Side-chain changes in a minibinder against an archaeal GGDEF domain-containing protein

The target is a GGDEF domain-containing protein from Archaea.

Target sequence: MRERQTIGVTVALDLDRFKEITRSMGWTEYSPNIITGTLTALIEKLALRHRGVVVHGLDEERGTEEAIVKFVDLDLDELLEDLESIRREVEELGRRTSPNATISIGVYVGPITSLKPKPLAKAKKDPEVVMALRALRKAKKVGGNTIILL

Starting binder sequence: MSDAKEILEEYARRYSRIIKKFKDSRIYVDPEDKVKELKEELGPEDDDDVEKLYLFLLILSLR

Computed backbone of the complex, before any changes:
Amino acid sequence: MRERQTIGVTVALDLDRFKEITRSMGWTEYSPNIITGTLTALIEKLALRHRGVVVHGLDEERGTEEAIVKFVDLDLDELLEDLESIRREVEELGRRTSPNATISIGVYVGPITSLKPKPLAKAKKDPEVVMALRALRKAKKVGGNTIILL
Amino acid sequence: MSDAKEILEEYARRYSRIIKKFKDSRIYVDPEDKVKELKEELGPEDDDDVEKLYLFLLILSLR
């Protein structure tokens, strides 16, 4: 009846309206810009601090616009504090560099079925990733610059 | 087992703490999907208690 898998947290992060912003700023998708380069560093720090596994994202050559990270055996409050800090840092950086880039984050607390890195198409089949992406879509639906926790 | 009550109390503690701690942030708990997940996990005999958790979190989320 009851068989529980490892409980953890799956986080999906995605810059809001990034194609529009890239086009309006004249930035290329083939090299980091101030926003995607900063996000790469922030996600690396997040993963190191909370022993996270980056399933998707972290492109140091092109910068990070989206990522999926999974965590087990963590302090949820500390993770959430750091996610809100990332959101605020991206918002502040966006405000300073125009045109006000922001980030949305979906968070799912529940069973983790796999910690193995895999291609995005296969990673999206993991139920915890489906739920994190659903939370992310809800964050974007309410206007972005938002963290939704499921 | 009758651990359904313990499961629901743990979720109530966890999410009420998160809602209160992060009330001045842009972190929002969406209880509807968690309620659906819990109903599937626990079964229909606990639906009333899961609904009470939902209402509790919804009211608490009013800012």

All structures and binding effects described here are computed predictions, and experiments might show something different.

The first mutant changes the binder's V to T at position 29, D to E at position 33 and E to P at position 41. It is a poorer predicted binder, so the starting design remains the running best. E33 keeps the salt bridge to target R134 but loses the one to K138, and binder D30 loses its backbone hydrogen bond to target L149. Proline may also disturb the binder's second helix.

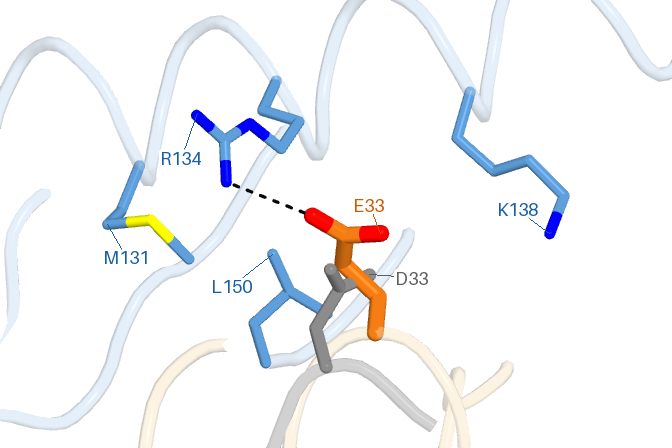
D to E at position 33 near target R134 and K138, with the old side chain gray, the new one orange and target residues blue. Dashes in these pictures mark polar contacts in a single prediction; the text counts only contacts that most of the models share.

Changing R to I at position 26, Y to F at position 28 and D to N at position 30 is predicted to be strongly deleterious. The original residues pair their backbones with target I147 and L149, whereas the mutant cannot be placed reliably. Losing the side-chain bonds from R26 to target G144, N145 and T146, and from D30 to target K138, may be responsible.

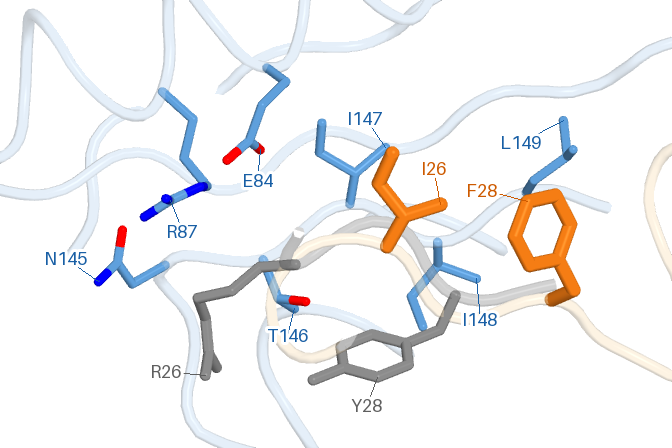
R to I at position 26 and Y to F at position 28, beside target N145 through L149.

The next mutant combines F to A at position 22, R to K at position 26, V to I at position 29 and E to Y at position 37, and is a much poorer predicted binder. Alanine gives up the ring's packing against target L80 and E81. Lysine preserves arginine's charge but not its hydrogen bonds to target G144, N145 and T146, and Y37 leaves target Y108 for M131 and R134.

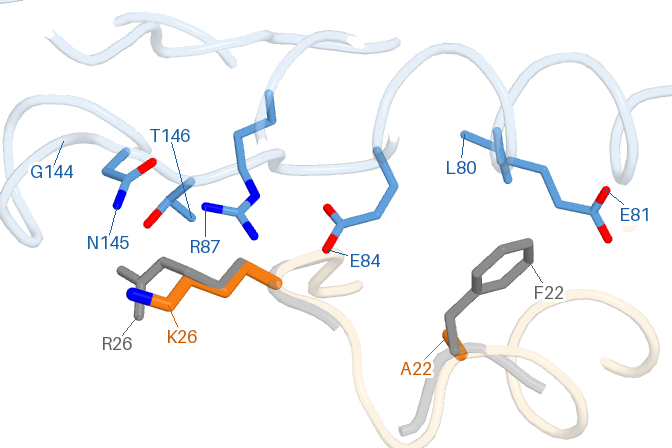
R to K at position 26 and F to A at position 22, with target L80, E81 and T146.

Together, I to V at position 27, P to A at position 31 and E to R at position 41 are predicted to be beneficial, and this mutant becomes the running best. In the binder's strand, V27 still rests against target E84 and I147. R41 now reaches target P111, and binder Y11 and Y15 engage target V109. These added contacts may explain the gain, though no single change can be credited.

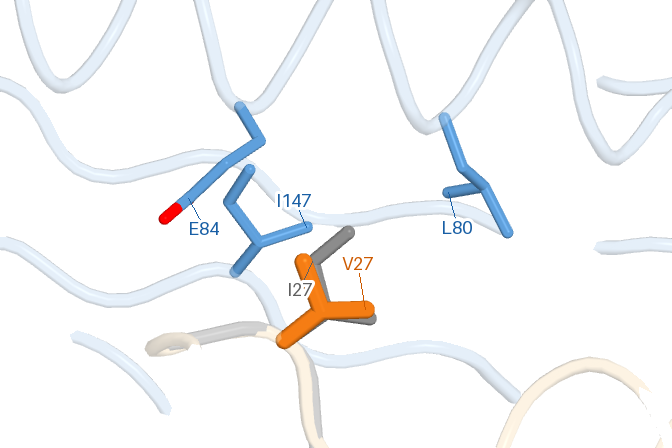
I to V at position 27, among target L80, E84 and I147.

Changing R to L at position 14, Y to N at position 15, K to R at position 36 and R to Y at position 41 is predicted to be damaging. Y15, in the binder's first helix, lies against target V109, L149 and L150, while the smaller asparagine only grazes L149. The contact with target P111 also disappears, and R36 brings a possibly repulsive charge near target R134.

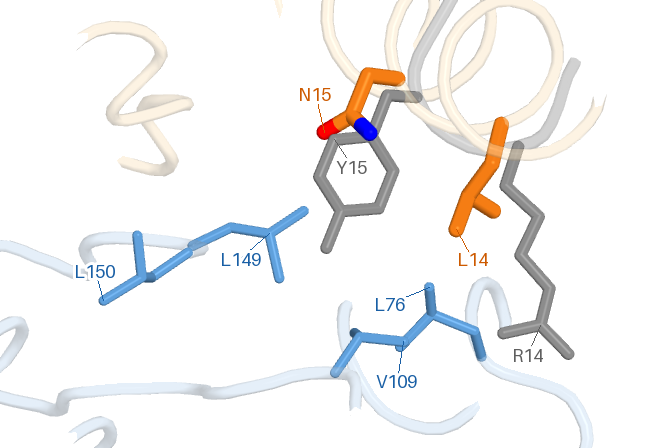
Y to N at position 15 and R to L at position 14, with target L76, V109 and L149.

With K to R at position 21, D to G at position 33 and D to Q at position 46, the design is a better predicted binder and becomes the running best. K21 forms a salt bridge with target E81 alone, whereas R21 bridges both D77 and E81, probably through its broader charged group. Position 33 is marginal to the interface before and after, and position 46 makes no lasting contact.

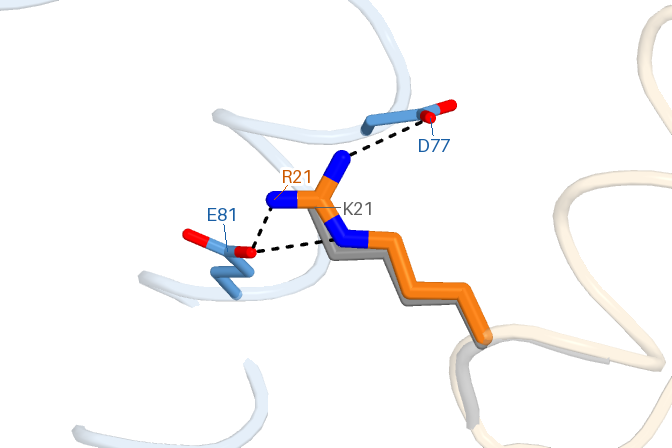
K to R at position 21, beside target D77 and E81.

A mutant carrying Y to H at position 11, S to L at position 25, V to F at position 27 and E to K at position 37 is a far poorer predicted binder. It has no dependable modelled position on the target. Phenylalanine may crowd the space V27 fills beside target E84 and I147, and lysine may forfeit the hydrogen bond to target Y108.

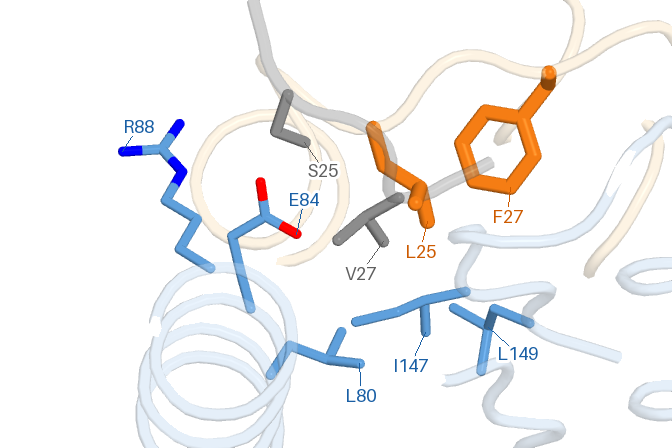
V to F at position 27 and S to L at position 25, overlaid on the earlier pose near target E84 and I147.

Changing R to Q at position 17, I to M at position 18, F to L at position 22 and R to S at position 26 is predicted to be highly damaging. Q17 loses the salt bridge to target D77, and M18 and L22 cover less of the same target helix. Serine appears too short to make arginine's hydrogen bonds to target G144, N145 and T146.

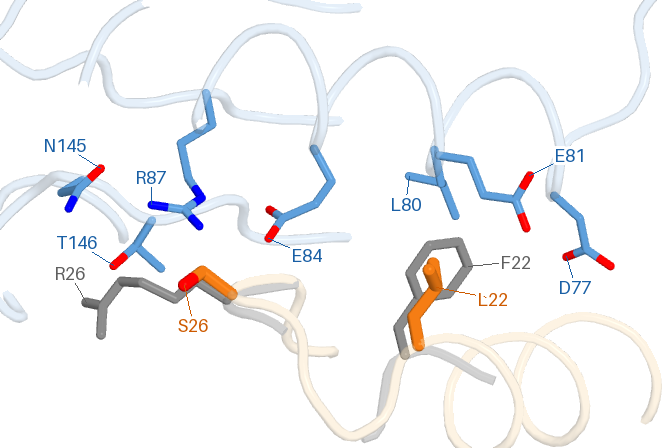
R to S at position 26 and F to L at position 22, with target L80, R87 and T146.

The combination of D to T at position 3, E to D at position 10, I to V at position 18 and R to Q at position 63 is predicted to be advantageous, making it the running best. V18 retains packing against target L76, L80 and L149 but no longer touches D77. The other changed residues make no stable target contact, so the contacts do not readily explain the gain.

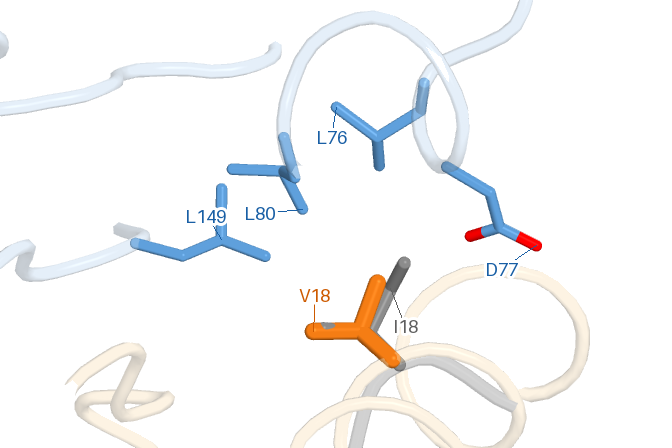
I to V at position 18, among target L76, D77, L80 and L149.

Introducing V to A at position 27, E to S at position 37 and R to F at position 41 gives a much poorer predicted binder, with an uncertain placement. Alanine probably underfills the space against target L80, E84 and I147, and serine may not reach target Y108 as glutamate does.

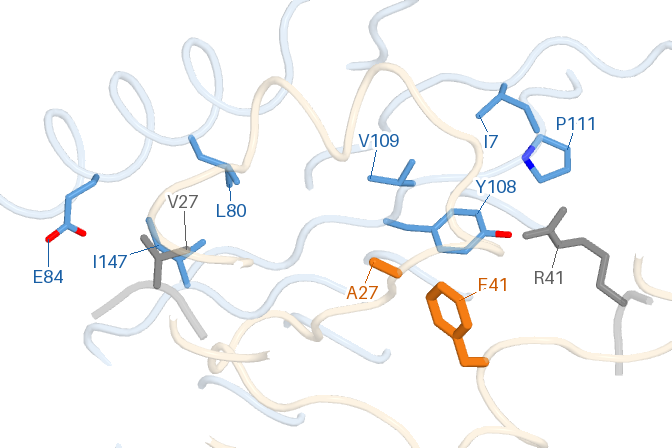
V to A at position 27 and R to F at position 41, overlaid on the earlier pose near target I147 and P111.

Changing Y to H at position 11, R to Y at position 14 and R to Q at position 21 is predicted to be deleterious. Y14 still meets target L76, but H11 loses tyrosine's hydrogen bond to the backbone of target V109. Neutral Q21 replaces the salt bridges to target D77 and E81 with a hydrogen bond to E81, suggesting that charge matters here.

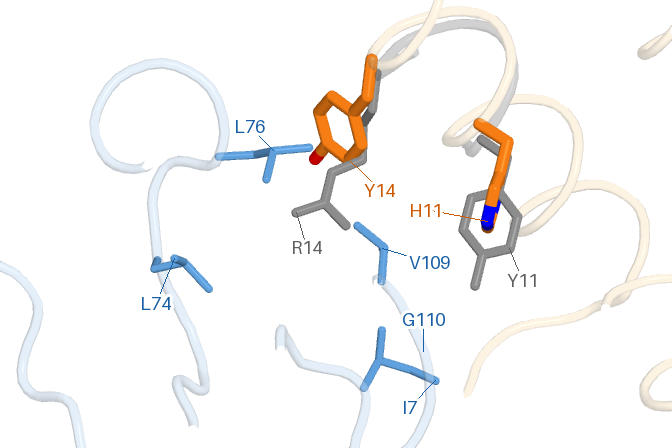
R to Y at position 14 and Y to H at position 11, with target L76 and V109.

The mutant with R to S at position 14, V to A at position 18 and R to H at position 21 is a far poorer predicted binder. S14 only brushes target L76, and A18 scarcely reaches target L80 and L149, probably leaving this hydrophobic patch poorly covered. H21 contacts target E81 but lacks arginine's salt bridges.

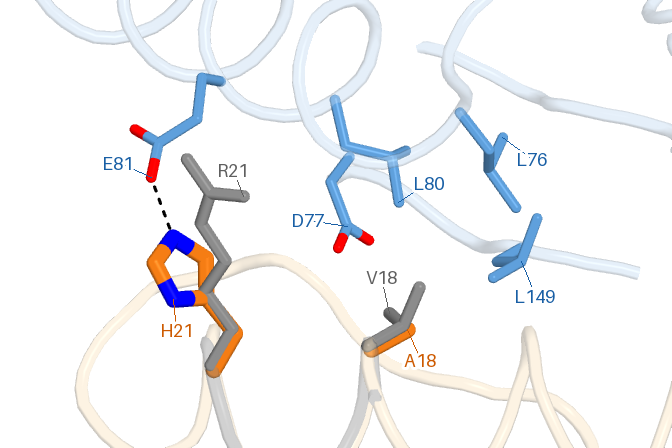
V to A at position 18 and R to H at position 21, with target L80, E81 and L149.

Combining V to Q at position 18, R to L at position 21 and Y to P at position 28 is predicted to be severely damaging. No reliable complex emerges. Y28 pairs its backbone with target I147 and L149, and proline, lacking an amide hydrogen, likely disrupts this pairing. The other changes would put a polar group among the target's leucines and remove a charge facing its acidic residues.

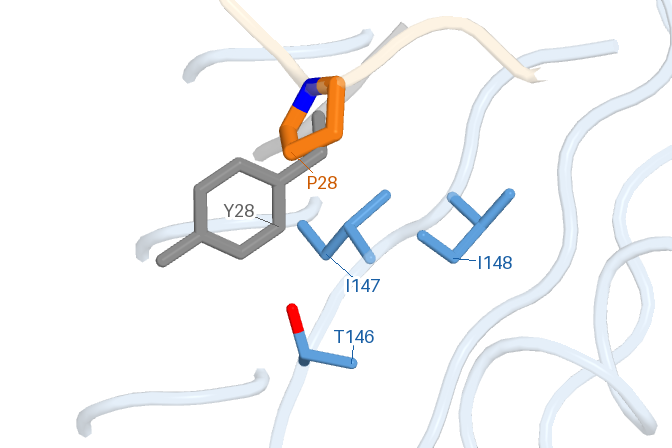
Y to P at position 28, beside target T146, I147 and I148.

Changing M to H at position 1, R to K at position 14 and E to N at position 37 yields a much poorer predicted binder, whose position on the target is unresolved. In the running best, R14 leans on target L76 and E37 hydrogen-bonds to target Y108, while M1 is peripheral. Either contact may suffer, but the size of the effect is not clearly explained.

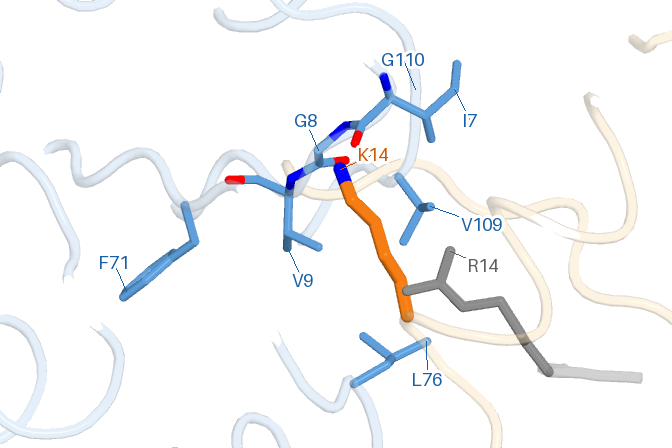
R to K at position 14, overlaid on the earlier pose near target L76 and V109.

Together, V to A at position 18, F to Y at position 22 and S to A at position 25 are predicted to be strongly deleterious. The modelled arrangement is unreliable. A18 would again offer the target's leucines less surface, and tyrosine's hydroxyl may fit poorly where F22 meets target L80 and E81.

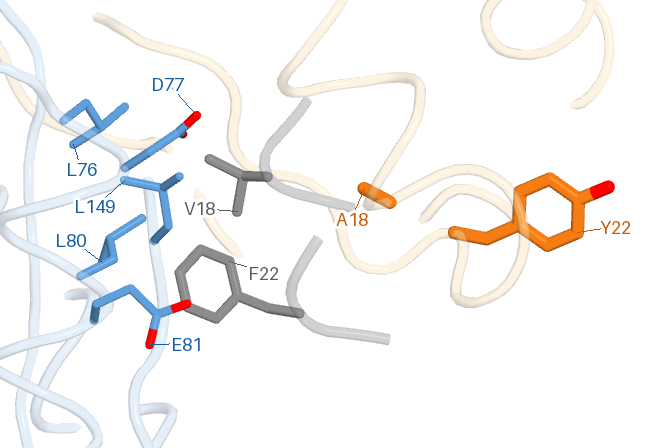
V to A at position 18 and F to Y at position 22, overlaid on the earlier pose near target L80 and E81.

With V to T at position 18, F to V at position 22 and K to I at position 34, the design is a far poorer predicted binder. Threonine, similar to valine in size but polar, hydrogen-bonds to target D77 and gives up packing against L76 and L149. V22 hardly reaches target L80, and I34 loses lysine's hydrogen bonds to the backbone of target V109 and L150.

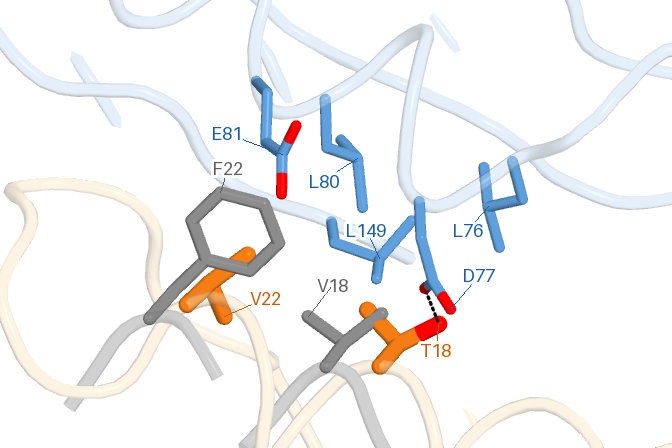
V to T at position 18 and F to V at position 22, with target D77, L80 and L149.

Changing Y to R at position 11, V to S at position 27 and Y to R at position 28 is predicted to be very damaging, and leaves the binder without a trustworthy placement. Serine probably cannot replace valine's nonpolar packing against target L80 and I147. The arginines may be poor substitutes for rings that lie against target V109 and I148.

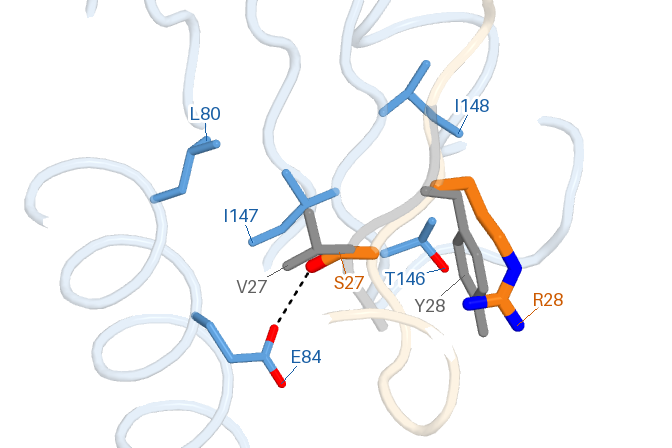
Y to R at position 28 and V to S at position 27, with target L80, I147 and I148.

A mutant bearing S to R at position 2, F to N at position 22 and R to W at position 26 is a much poorer predicted binder. Its placement is also uncertain. Asparagine removes the ring that covers target L80, and tryptophan is unlikely to reproduce arginine's hydrogen bonds to target G144, N145 and T146.

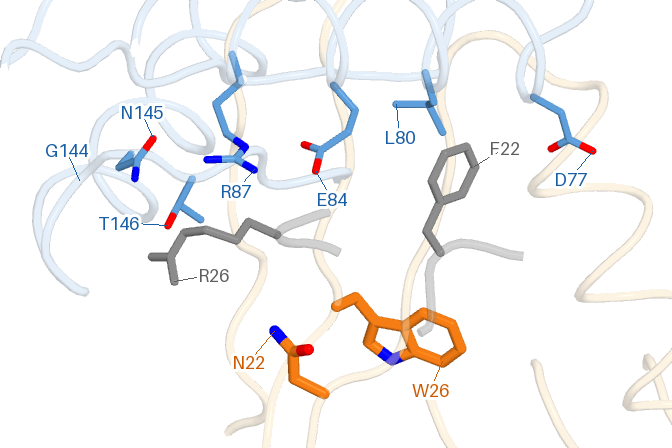
R to W at position 26 and F to N at position 22, overlaid on the earlier pose near target L80 and N145.

The overall best design carries T3, D10, V18, R21, V27, A31, G33, R41, Q46 and Q63. It is a far better predicted binder than the starting design, and its interface is modelled with confidence.

Final binder sequence: MSTAKEILEDYARRYSRVIKRFKDSRVYVDAEGKVKELKERLGPEQDDDVEKLYLFLLILSLQ

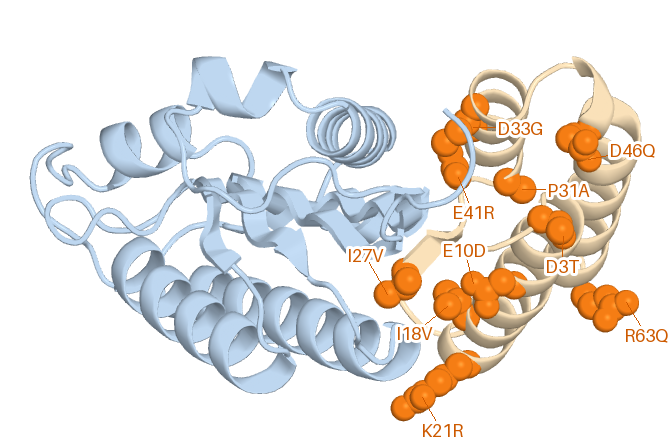
The final complex, with the target pale blue, the binder pale orange and side chains that differ from the start as orange spheres.

The predictions favor a binder whose backbone at positions 26, 28 and 30 pairs with target I147 and L149. Along this stretch they favor arginine at 26 for hydrogen bonding, a branched nonpolar residue at 27, tyrosine at 28 and aspartate at 30 facing target K138. In the first helix, V18 and F22 cover the target's leucine patch, R17 and R21 supply positive charge opposite target D77 and E81, and Y11 and Y15 meet target V109. From the second helix, K34 and E37 add hydrogen bonds and R41 reaches target P111.

Because every mutant combines changes, these individual preferences remain inferences. With that caution, the predictions favor avoiding proline in the binder's strand, tiny or polar residues at 18 and 27, a bulky ring at 27, loss of positive charge at 21, and replacement of F22, R26, Y28 or E37.